# Improving a Minibinder Against a Deinococcus UspA-Family Protein

A tryptophan in a loop is the most distinctive feature of this site: a large, flat aromatic side chain that a binder can cover. It belongs to a nucleotide-binding universal stress UspA family protein from Deinococcus, of which the sequence below may be one domain. The binder is a 71-residue minibinder with two helices followed by three strands. Every structure and outcome here was computed by a structure prediction model, and none has been confirmed by experiment.

Target sequence: MFRQVLVPVDFGVCSVRAVHHACDLVRAIGGSLTLLHVLEDVEDTSPDGEAARRAESRLRTLAGRSRRPAHVVVEPGHGRPVAQVILAVAARLRAELLVLGPHGQADPDSRQLGRVTRDLLLEARLPVQVVPGRWPLPGPPGARWRMLAGEG

Starting binder sequence: MVSSFRELYEEFLNGDTEEVFKKAEEIAKSIKVKPGELRIAPDKDDDGNLIVFIFKDDRGNFSIIFWNKDR

Modelled complex:
């Protein structure tokens, strides 16, 4: 059974919908949820740096609105491919499931998988779920989830 | 229709994600998953290294989980 679920978040609408789905899944089958953001554009990789604190705050806001308690992790990329960082964190946390959106923040409406998601499907040694881009969010369309996913 | 979960997985990696999600929903309906339930799909292809799970939410939406044990 999936007792540790990891959701990588780039704050695009697909990843926010993936978080919502993961909350529903964990509620249904039990377990814990961890939200992960990889810092890939920051030369300051200090865990107490401004970029890390901003990302952590955004993750905690998303976690607080999901109706499920969740752990948050901000991981510096150090120039590694994002999928590689995600897999390293998954191994460290002993994650039993990755829950992903099909695309990243830049192209949420593509008909093909984004690079990170494709790489994870190819390389992961644990179960991987890809949540449809049209997965319903709680509340009216365009409500709080859309505000968190890209409108700042 | 897909002939195997391996074929569906390969189509997901290389093809049109919307068509694959549509096919996944058809599979999910055929196994009659209950709301809030996570089930291992019973389709046993000859490829025993790919395991598929189906989840249905309380609004009837389906999702699919791939566990590719090939390495």
């Amino acid at each position: 059974m999936f007792r540790q679920v990891l959701v990588p978040v780039d704050f695009g609408v697909c990843s926010v919908r993936a978080v919502h789905h993961a909350c529903d899944l964990v509620r249904a089958i039990g377990g814990s949820l961890t939200l992960l953001h990889v810092l890939e554009d920051v030369e300051d990789t200090s865990p107490d740096g401004e970029a890390a604190r901003r990302a952590e705050s955004r993750l905690r806001t998303l976690a607080g609105r999901s109706r499920r308690p969740a752990h948050v992790v901000v991981e510096p990329g150090h120039g590694r491919p994002v999928a590689q960082v995600i897999l390293a964190v998954a191994a460290r946390l002993r994650a039993e499931l990755l829950v992903l959106g099909p695309h990243g923040q830049a192209d949420p409406d593509s008909r093909q998988l984004g690079r990170v998601t494709r790489d994870l499907l190819l390389e992961a040694r644990l179960p991987v779920q890809v949540v449809p881009g049209r997965w319903p969010l709680p509340g009216p369309p365009g409500a709080r989830w859309r505000m968190l996913a890209g409108e700042g | 229709m897909v002939s195997s979960f391996r074929e569906l997985y390969e189509e997901f990696l290389n093809g049109d994600t919307e068509e694959v999600f549509k096919k996944a929903e058809e599979i999910a309906k055929s196994i009659k998953v209950k709301p809030g339930e996570l089930r291992i799909a019973p389709d046993k292809d000859d490829d025993g290294n790919l395991i598929v799970f189906i989840f249905k939410d309380d609004r009837g939406n389906f999702s699919i989980i791939f566990w590719n044990k090939d390495r």

The tryptophan is target W135. Near it lay a nonpolar strand (V128, V130, V131), a helix carrying H21, D24, L25 and A28, and three arginines, R111, R118 and R134. In the starting design, the binder's helices met the arginines and part of the strand, while its own strands covered the target helix, W135 and F2. Each mutant below was compared with the running best, which at first was this starting design.

## 1. N14Y

Binder N14, in helix 1, hydrogen-bonded to target R118. The replacement put a tyrosine there.

The mutant was predicted to be neutral, so N14 stayed. Y14 lost the bond to R118 and only grazed target Q112 and L122, while binder E18 lost its salt bridge with R111. Tyrosine's larger surface may have made up for the lost polar contact.

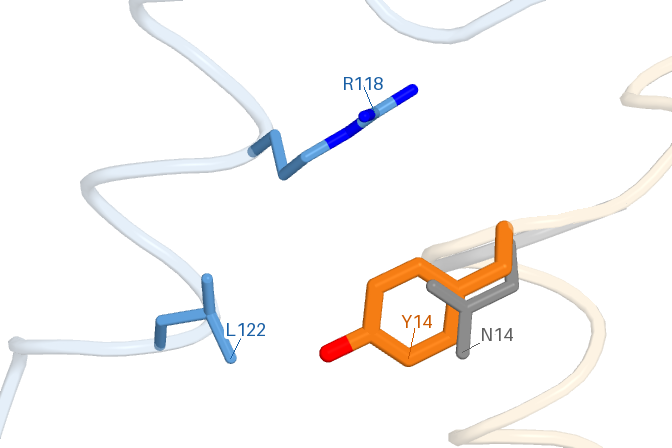
N14Y in close-up, with the old side chain in gray, the new one in orange and target residues R118 and L122 in blue. Throughout, dashed lines are the polar contacts of just the one model drawn; the discussion ignores those that don't recur across predictions.

## 2. F21Y + F55P

Binder F21, in helix 2, lay against target V130, V131 and P132. F55, in strand 2, covered H21, D24, L25 and A28 on the target helix. They became tyrosine and proline.

Together the replacements scored level with the running best, and neither was kept. The binder settled in a shifted position: Y21 held only P132, P55 brushed Q129, and binder L38 left F2 for W145 and R146. Because the whole placement moved, the result says little about either side chain alone.

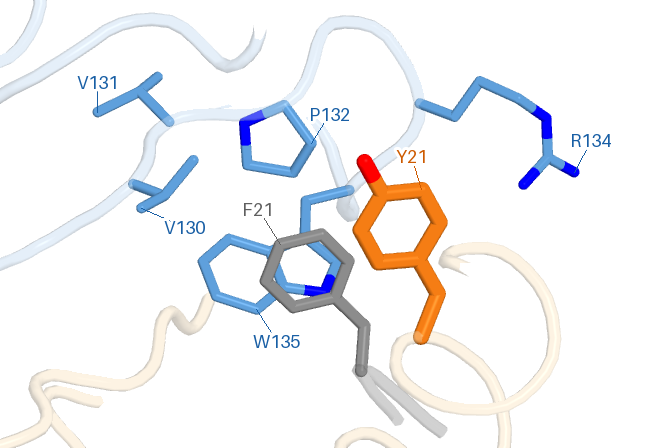
F21Y in close-up, with target residues V130, V131, P132, R134 and W135.

## 3. F55W + I65F

This mutant enlarged two nonpolar side chains. Binder F55 covered target H21, D24, L25 and A28; I65, in strand 3, touched F2, L97, P127 and Q129.

It scored below the running best and was dropped. W55 kept all of its predecessor's contacts and added W135. F65 gave up P127 but gained L25. The contact list does not explain the decline; extra bulk may have fitted poorly, at one position or both.

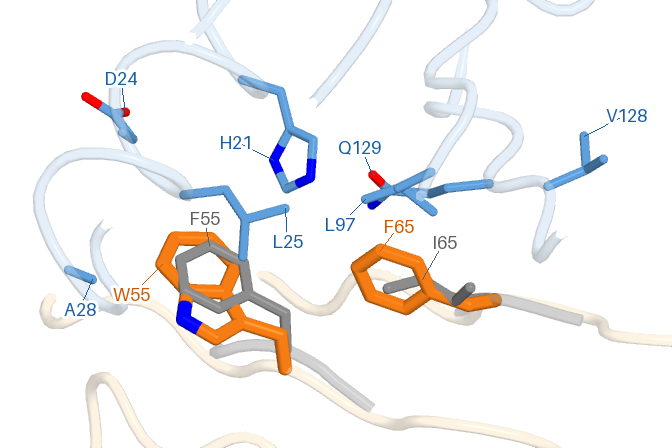
F55W and I65F in close-up, with target residues H21, D24, L25, A28, L97, V128 and Q129.

## 4. G15H

Binder G15 sat in the loop between the helices, only just reaching target R111 and Q112. Histidine replaced it.

The change was predicted to be beneficial, and H15 joined the running best. Yet H15 made the same slight contacts as glycine. The differences appeared elsewhere: binder D57 gained a hydrogen bond to target H21 and closer contact with H21 and D24, while W67 lost L126. Nothing at position 15 itself accounts for the gain.

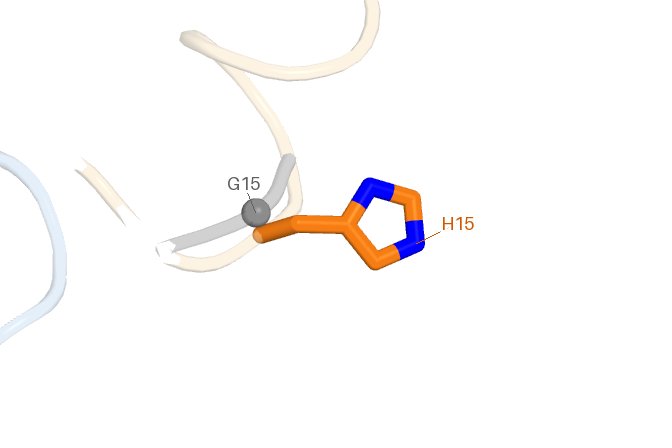
G15H in close-up, with no target residue close enough to be drawn.

## 5. E25G + I64L

Binder E25, in helix 2, rested against target W135. I64, in strand 3, paired with V130 backbone to backbone. The replacements were glycine and leucine.

The pair was predicted to be strongly deleterious, and the running best stood. L64 preserved the backbone pairing, but G25 no longer reached the target, and binder D58 lost its contacts with D24. Glycine has no side chain to cover W135, which may have contributed, though the two edits were not separated.

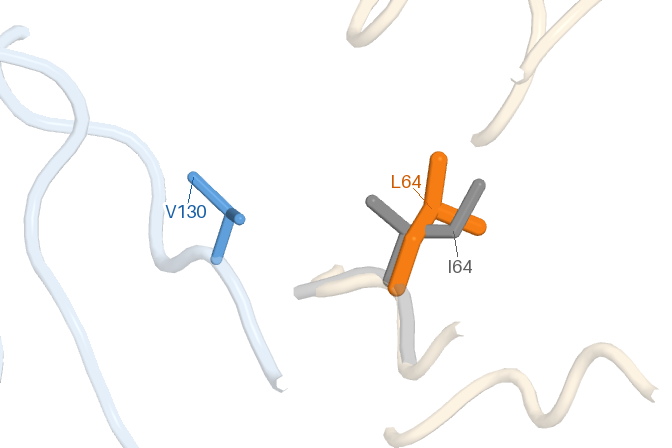
I64L in close-up, with target residue V130.

## 6. T17E + F21V

Binder T17, at helix 2, paired with target R111 through its backbone, hydrogen-bonded to R111's backbone through its side chain, and lay against R111, Q112 and L113. F21 covered P102, V130, V131 and P132. Glutamate and valine took their places.

The mutant scored below the running best, and both originals were retained. E17 turned to P102 and the backbone of G133, abandoning its earlier contacts. V21 kept only P132. Valine's smaller side chain probably covered less of the nonpolar strand, but the share owed to each edit is unknown.

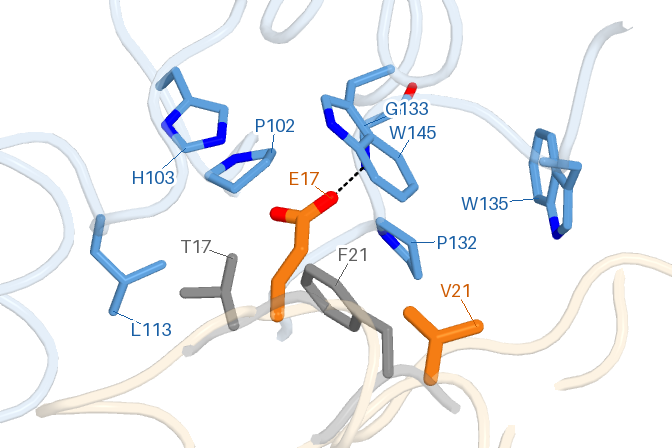
T17E and F21V in close-up, with target residues P102, H103, L113, P132, G133, W135 and W145.

## 7. F12M + E18D

Binder F12, in helix 1, lay against target L113, L121 and V130. E18, in helix 2, rested against R111. They became methionine and aspartate.

This combination was predicted to be beneficial, so M12 and D18 entered the running best. M12 kept L113 and V130 but lost L121; D18 formed a salt bridge with R134. That pairing of opposite charges may have helped, although the credit cannot be divided here.

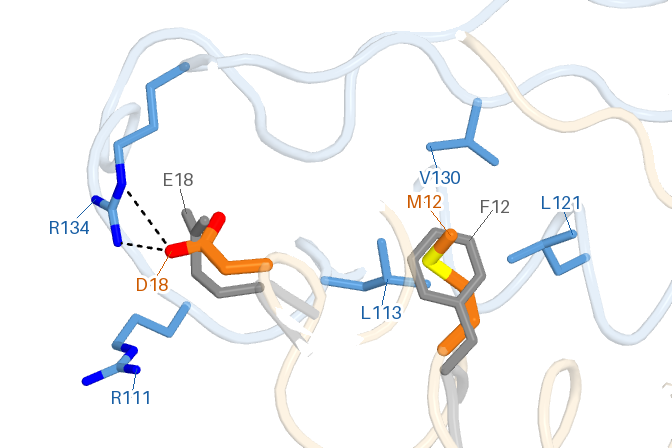
F12M and E18D in close-up, with target residues R111, L113, L121, V130 and R134.

## 8. D18E + N61D

The first replacement restored the glutamate of the starting design, where D18 now bridged to target R134. The second changed N61, in strand 3, which lay against W135.

The mutant was predicted to be neutral, leaving D18 and N61 in place. E18 went back to resting against R111, while D61 left W135 and lightly met H21 and P138. Both acids can suit an arginine-rich surface, which may be why the exchange at 18 cost little.

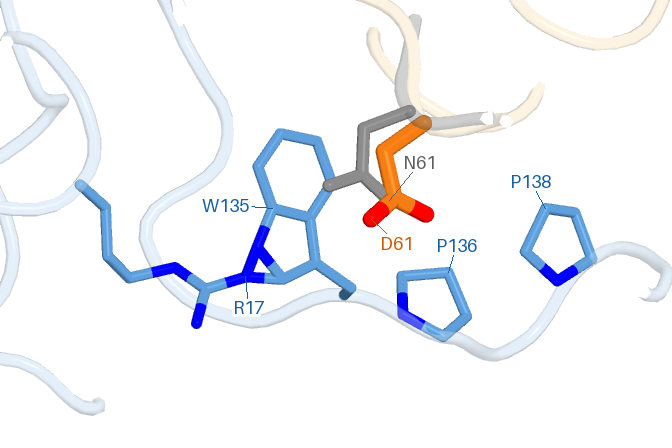
N61D in close-up, with target residues R17, W135, P136 and P138.

## 9. F66L + W67F

Two neighboring aromatics in strand 3 were made smaller. Binder F66 covered target L121 and paired with V128 through its backbone; W67 lay against P127.

The result scored below the running best, so both aromatics stayed. L66 kept the backbone pairing but lost L121. F67 held P127 and added L126, and binder T17 lost its packing against R111. The reduced cover over L121 is a plausible cause, not an isolated one.

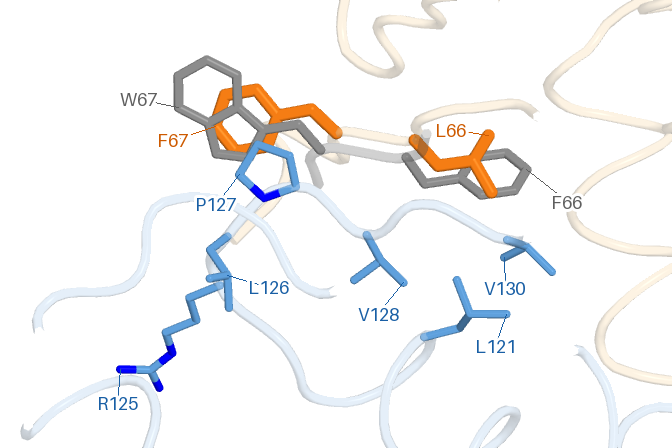
F66L and W67F in close-up, with target residues L121, R125, L126, P127, V128 and V130.

## 10. H15G + F62P

One replacement returned position 15 to its original glycine; H15 had only grazed target R111 and Q112. The other put proline in place of F62, a strand 3 residue that lay against W135.

Together they were predicted to be beneficial, and G15 and P62 were carried forward. G15 made the same faint contacts as histidine, and P62 still covered W135. Elsewhere, M12 regained L121 and E25 met W135. Proline's compact nonpolar side chain apparently suited the tryptophan, though the pair was judged together.

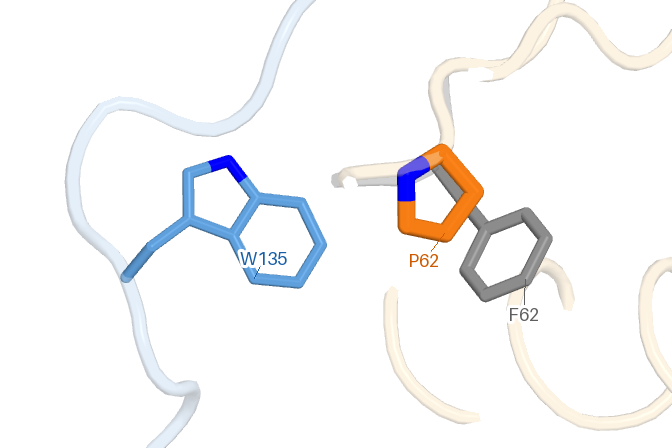
F62P in close-up, with target residue W135.

## 11. T17V

Here valine replaced binder T17, which touched target R111, Q112 and L113, paired with R111 backbone to backbone, and added a side-chain hydrogen bond to R111's backbone.

The single replacement was predicted to be neutral; T17 remained. V17 kept the pairing and the packing but lost the side-chain bond. Similar size probably preserved most of what mattered.

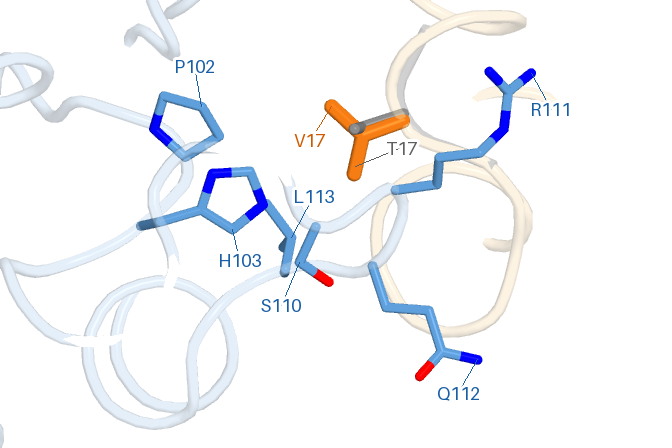
T17V in close-up, with target residues P102, H103, S110, R111, Q112 and L113.

## 12. I65Y + F66W

Binder I65 lay against target F2, L97 and Q129. F66 covered L121 and paired with V128. Both were exchanged for larger aromatics.

The mutant scored far below the running best and was rejected. Y65 lost F2 and gained L25; W66 kept its backbone pairing but lost L121. Contacts also vanished at a distance, including Y9 with L121 and E25 with W135. The added bulk may have disturbed a close fit.

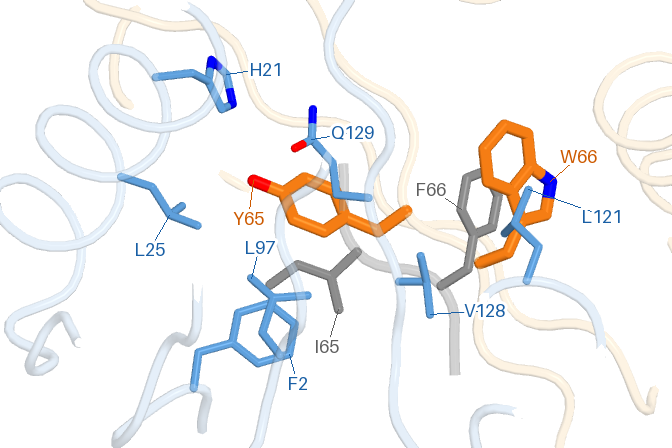
I65Y and F66W in close-up, with target residues F2, H21, L25, L97, L121, V128 and Q129.

## 13. W67E + R71K

Binder W67 lay against target P127. R71, near the binder's C-terminus, hydrogen-bonded to the backbone of L122 and rested against L122 and R125. Glutamate and lysine replaced them.

The pair was predicted to be neutral, so W67 and R71 stayed. E67 still met P127, and K71 hydrogen-bonded to the backbones of L121, L122 and A124. Lysine, also positively charged, could evidently serve the same backbone region.

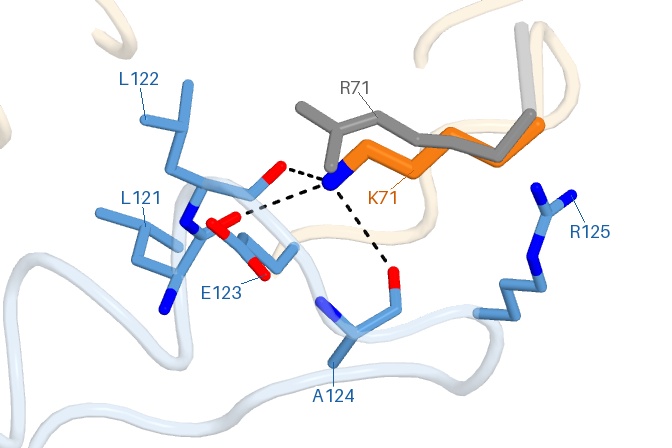
R71K in close-up, with target residues L121, L122, E123, A124 and R125.

## 14. F55R

Binder F55 covered target H21, D24, L25 and A28. This mutant placed arginine there, with no other change.

It was predicted to be strongly deleterious, and F55 was kept. R55 gained a salt bridge with D24 and a hydrogen bond to its backbone, but otherwise held only L25. The new charge pairing apparently did not repay the lost nonpolar cover.

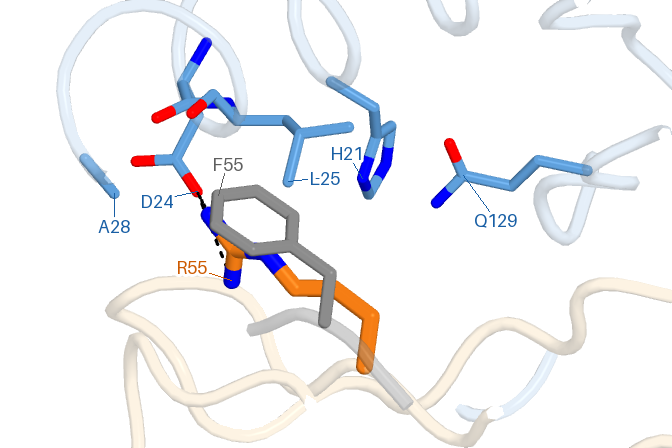
F55R in close-up, with target residues H21, D24, L25, A28 and Q129.

## 15. F5A + N61E

Binder F5, in helix 1, had no lasting contact with the target; N61 lay against W135. They became alanine and glutamate.

The outcome was predicted to be neutral, and the running best was unchanged. A5 also stayed clear of the target. E61 kept W135 and added a salt bridge with R17, while D57 lost its hydrogen bond to H21. The gain and the loss may have offset each other.

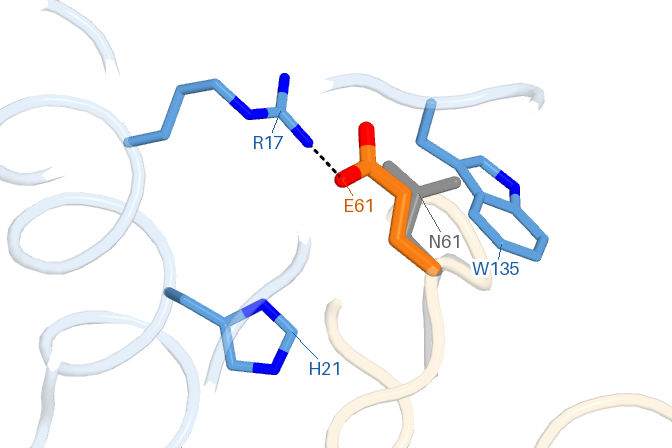
N61E in close-up, with target residues R17, H21 and W135.

## 16. F53E + D57N

Binder F53, in strand 2, lay against target F2. D57 hydrogen-bonded to H21 and touched D24, despite their like charges. The replacements were glutamate and asparagine.

This mutant scored below the running best and was set aside. N57 hydrogen-bonded to both H21 and D24, but E53 lost F2, as did binder L38. A charged side chain suits nonpolar F2 poorly, which may have outweighed the improvement at 57.

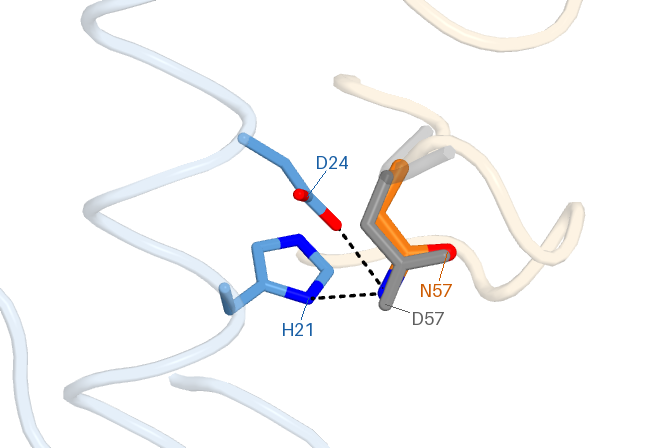
D57N in close-up, with target residues H21 and D24.

## The overall best

The best design was the mutant from trial 10. It differed from the start by F12M, E18D and F62P, and was predicted to be far better.

Final binder sequence: MVSSFRELYEEMLNGDTDEVFKKAEEIAKSIKVKPGELRIAPDKDDDGNLIVFIFKDDRGNPSIIFWNKDR

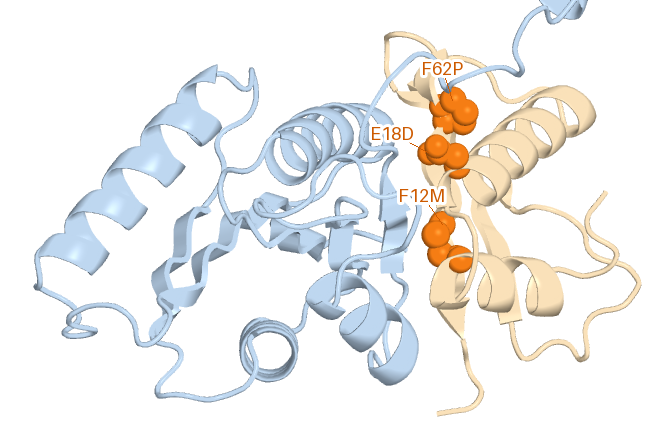
The whole final complex, with the target in pale blue, the binder in pale orange and the side chains that differ from the start as orange spheres.

## What this target wants from a binder

The predictions favored a nonpolar core with charges around it. The clearest lesson concerned binder position 55: phenylalanine suited target H21, L25 and A28, and arginine alone was strongly unfavorable. Positions 65 and 66 favored isoleucine and phenylalanine. Larger residues at both, and leucine at 66, appeared only in losing pairs, so that preference is less certain.

On the helices, the predictions favored a broad nonpolar side chain at 21, against V130, V131 and P132, and methionine at 12, though methionine was tested only alongside E18D. An acid at 18 suited R111 and R134. Position 17 accepted threonine or valine; glutamate there belonged to a losing pair.

For W135, the favored cover was proline at 62 with glutamate at 25, each judged only in combination. Position 61 tolerated asparagine, aspartate and glutamate, and 71 accepted either arginine or lysine. What the predictions advise avoiding is charge in place of F55 and, more tentatively, charge facing F2 or extra bulk at 65 and 66.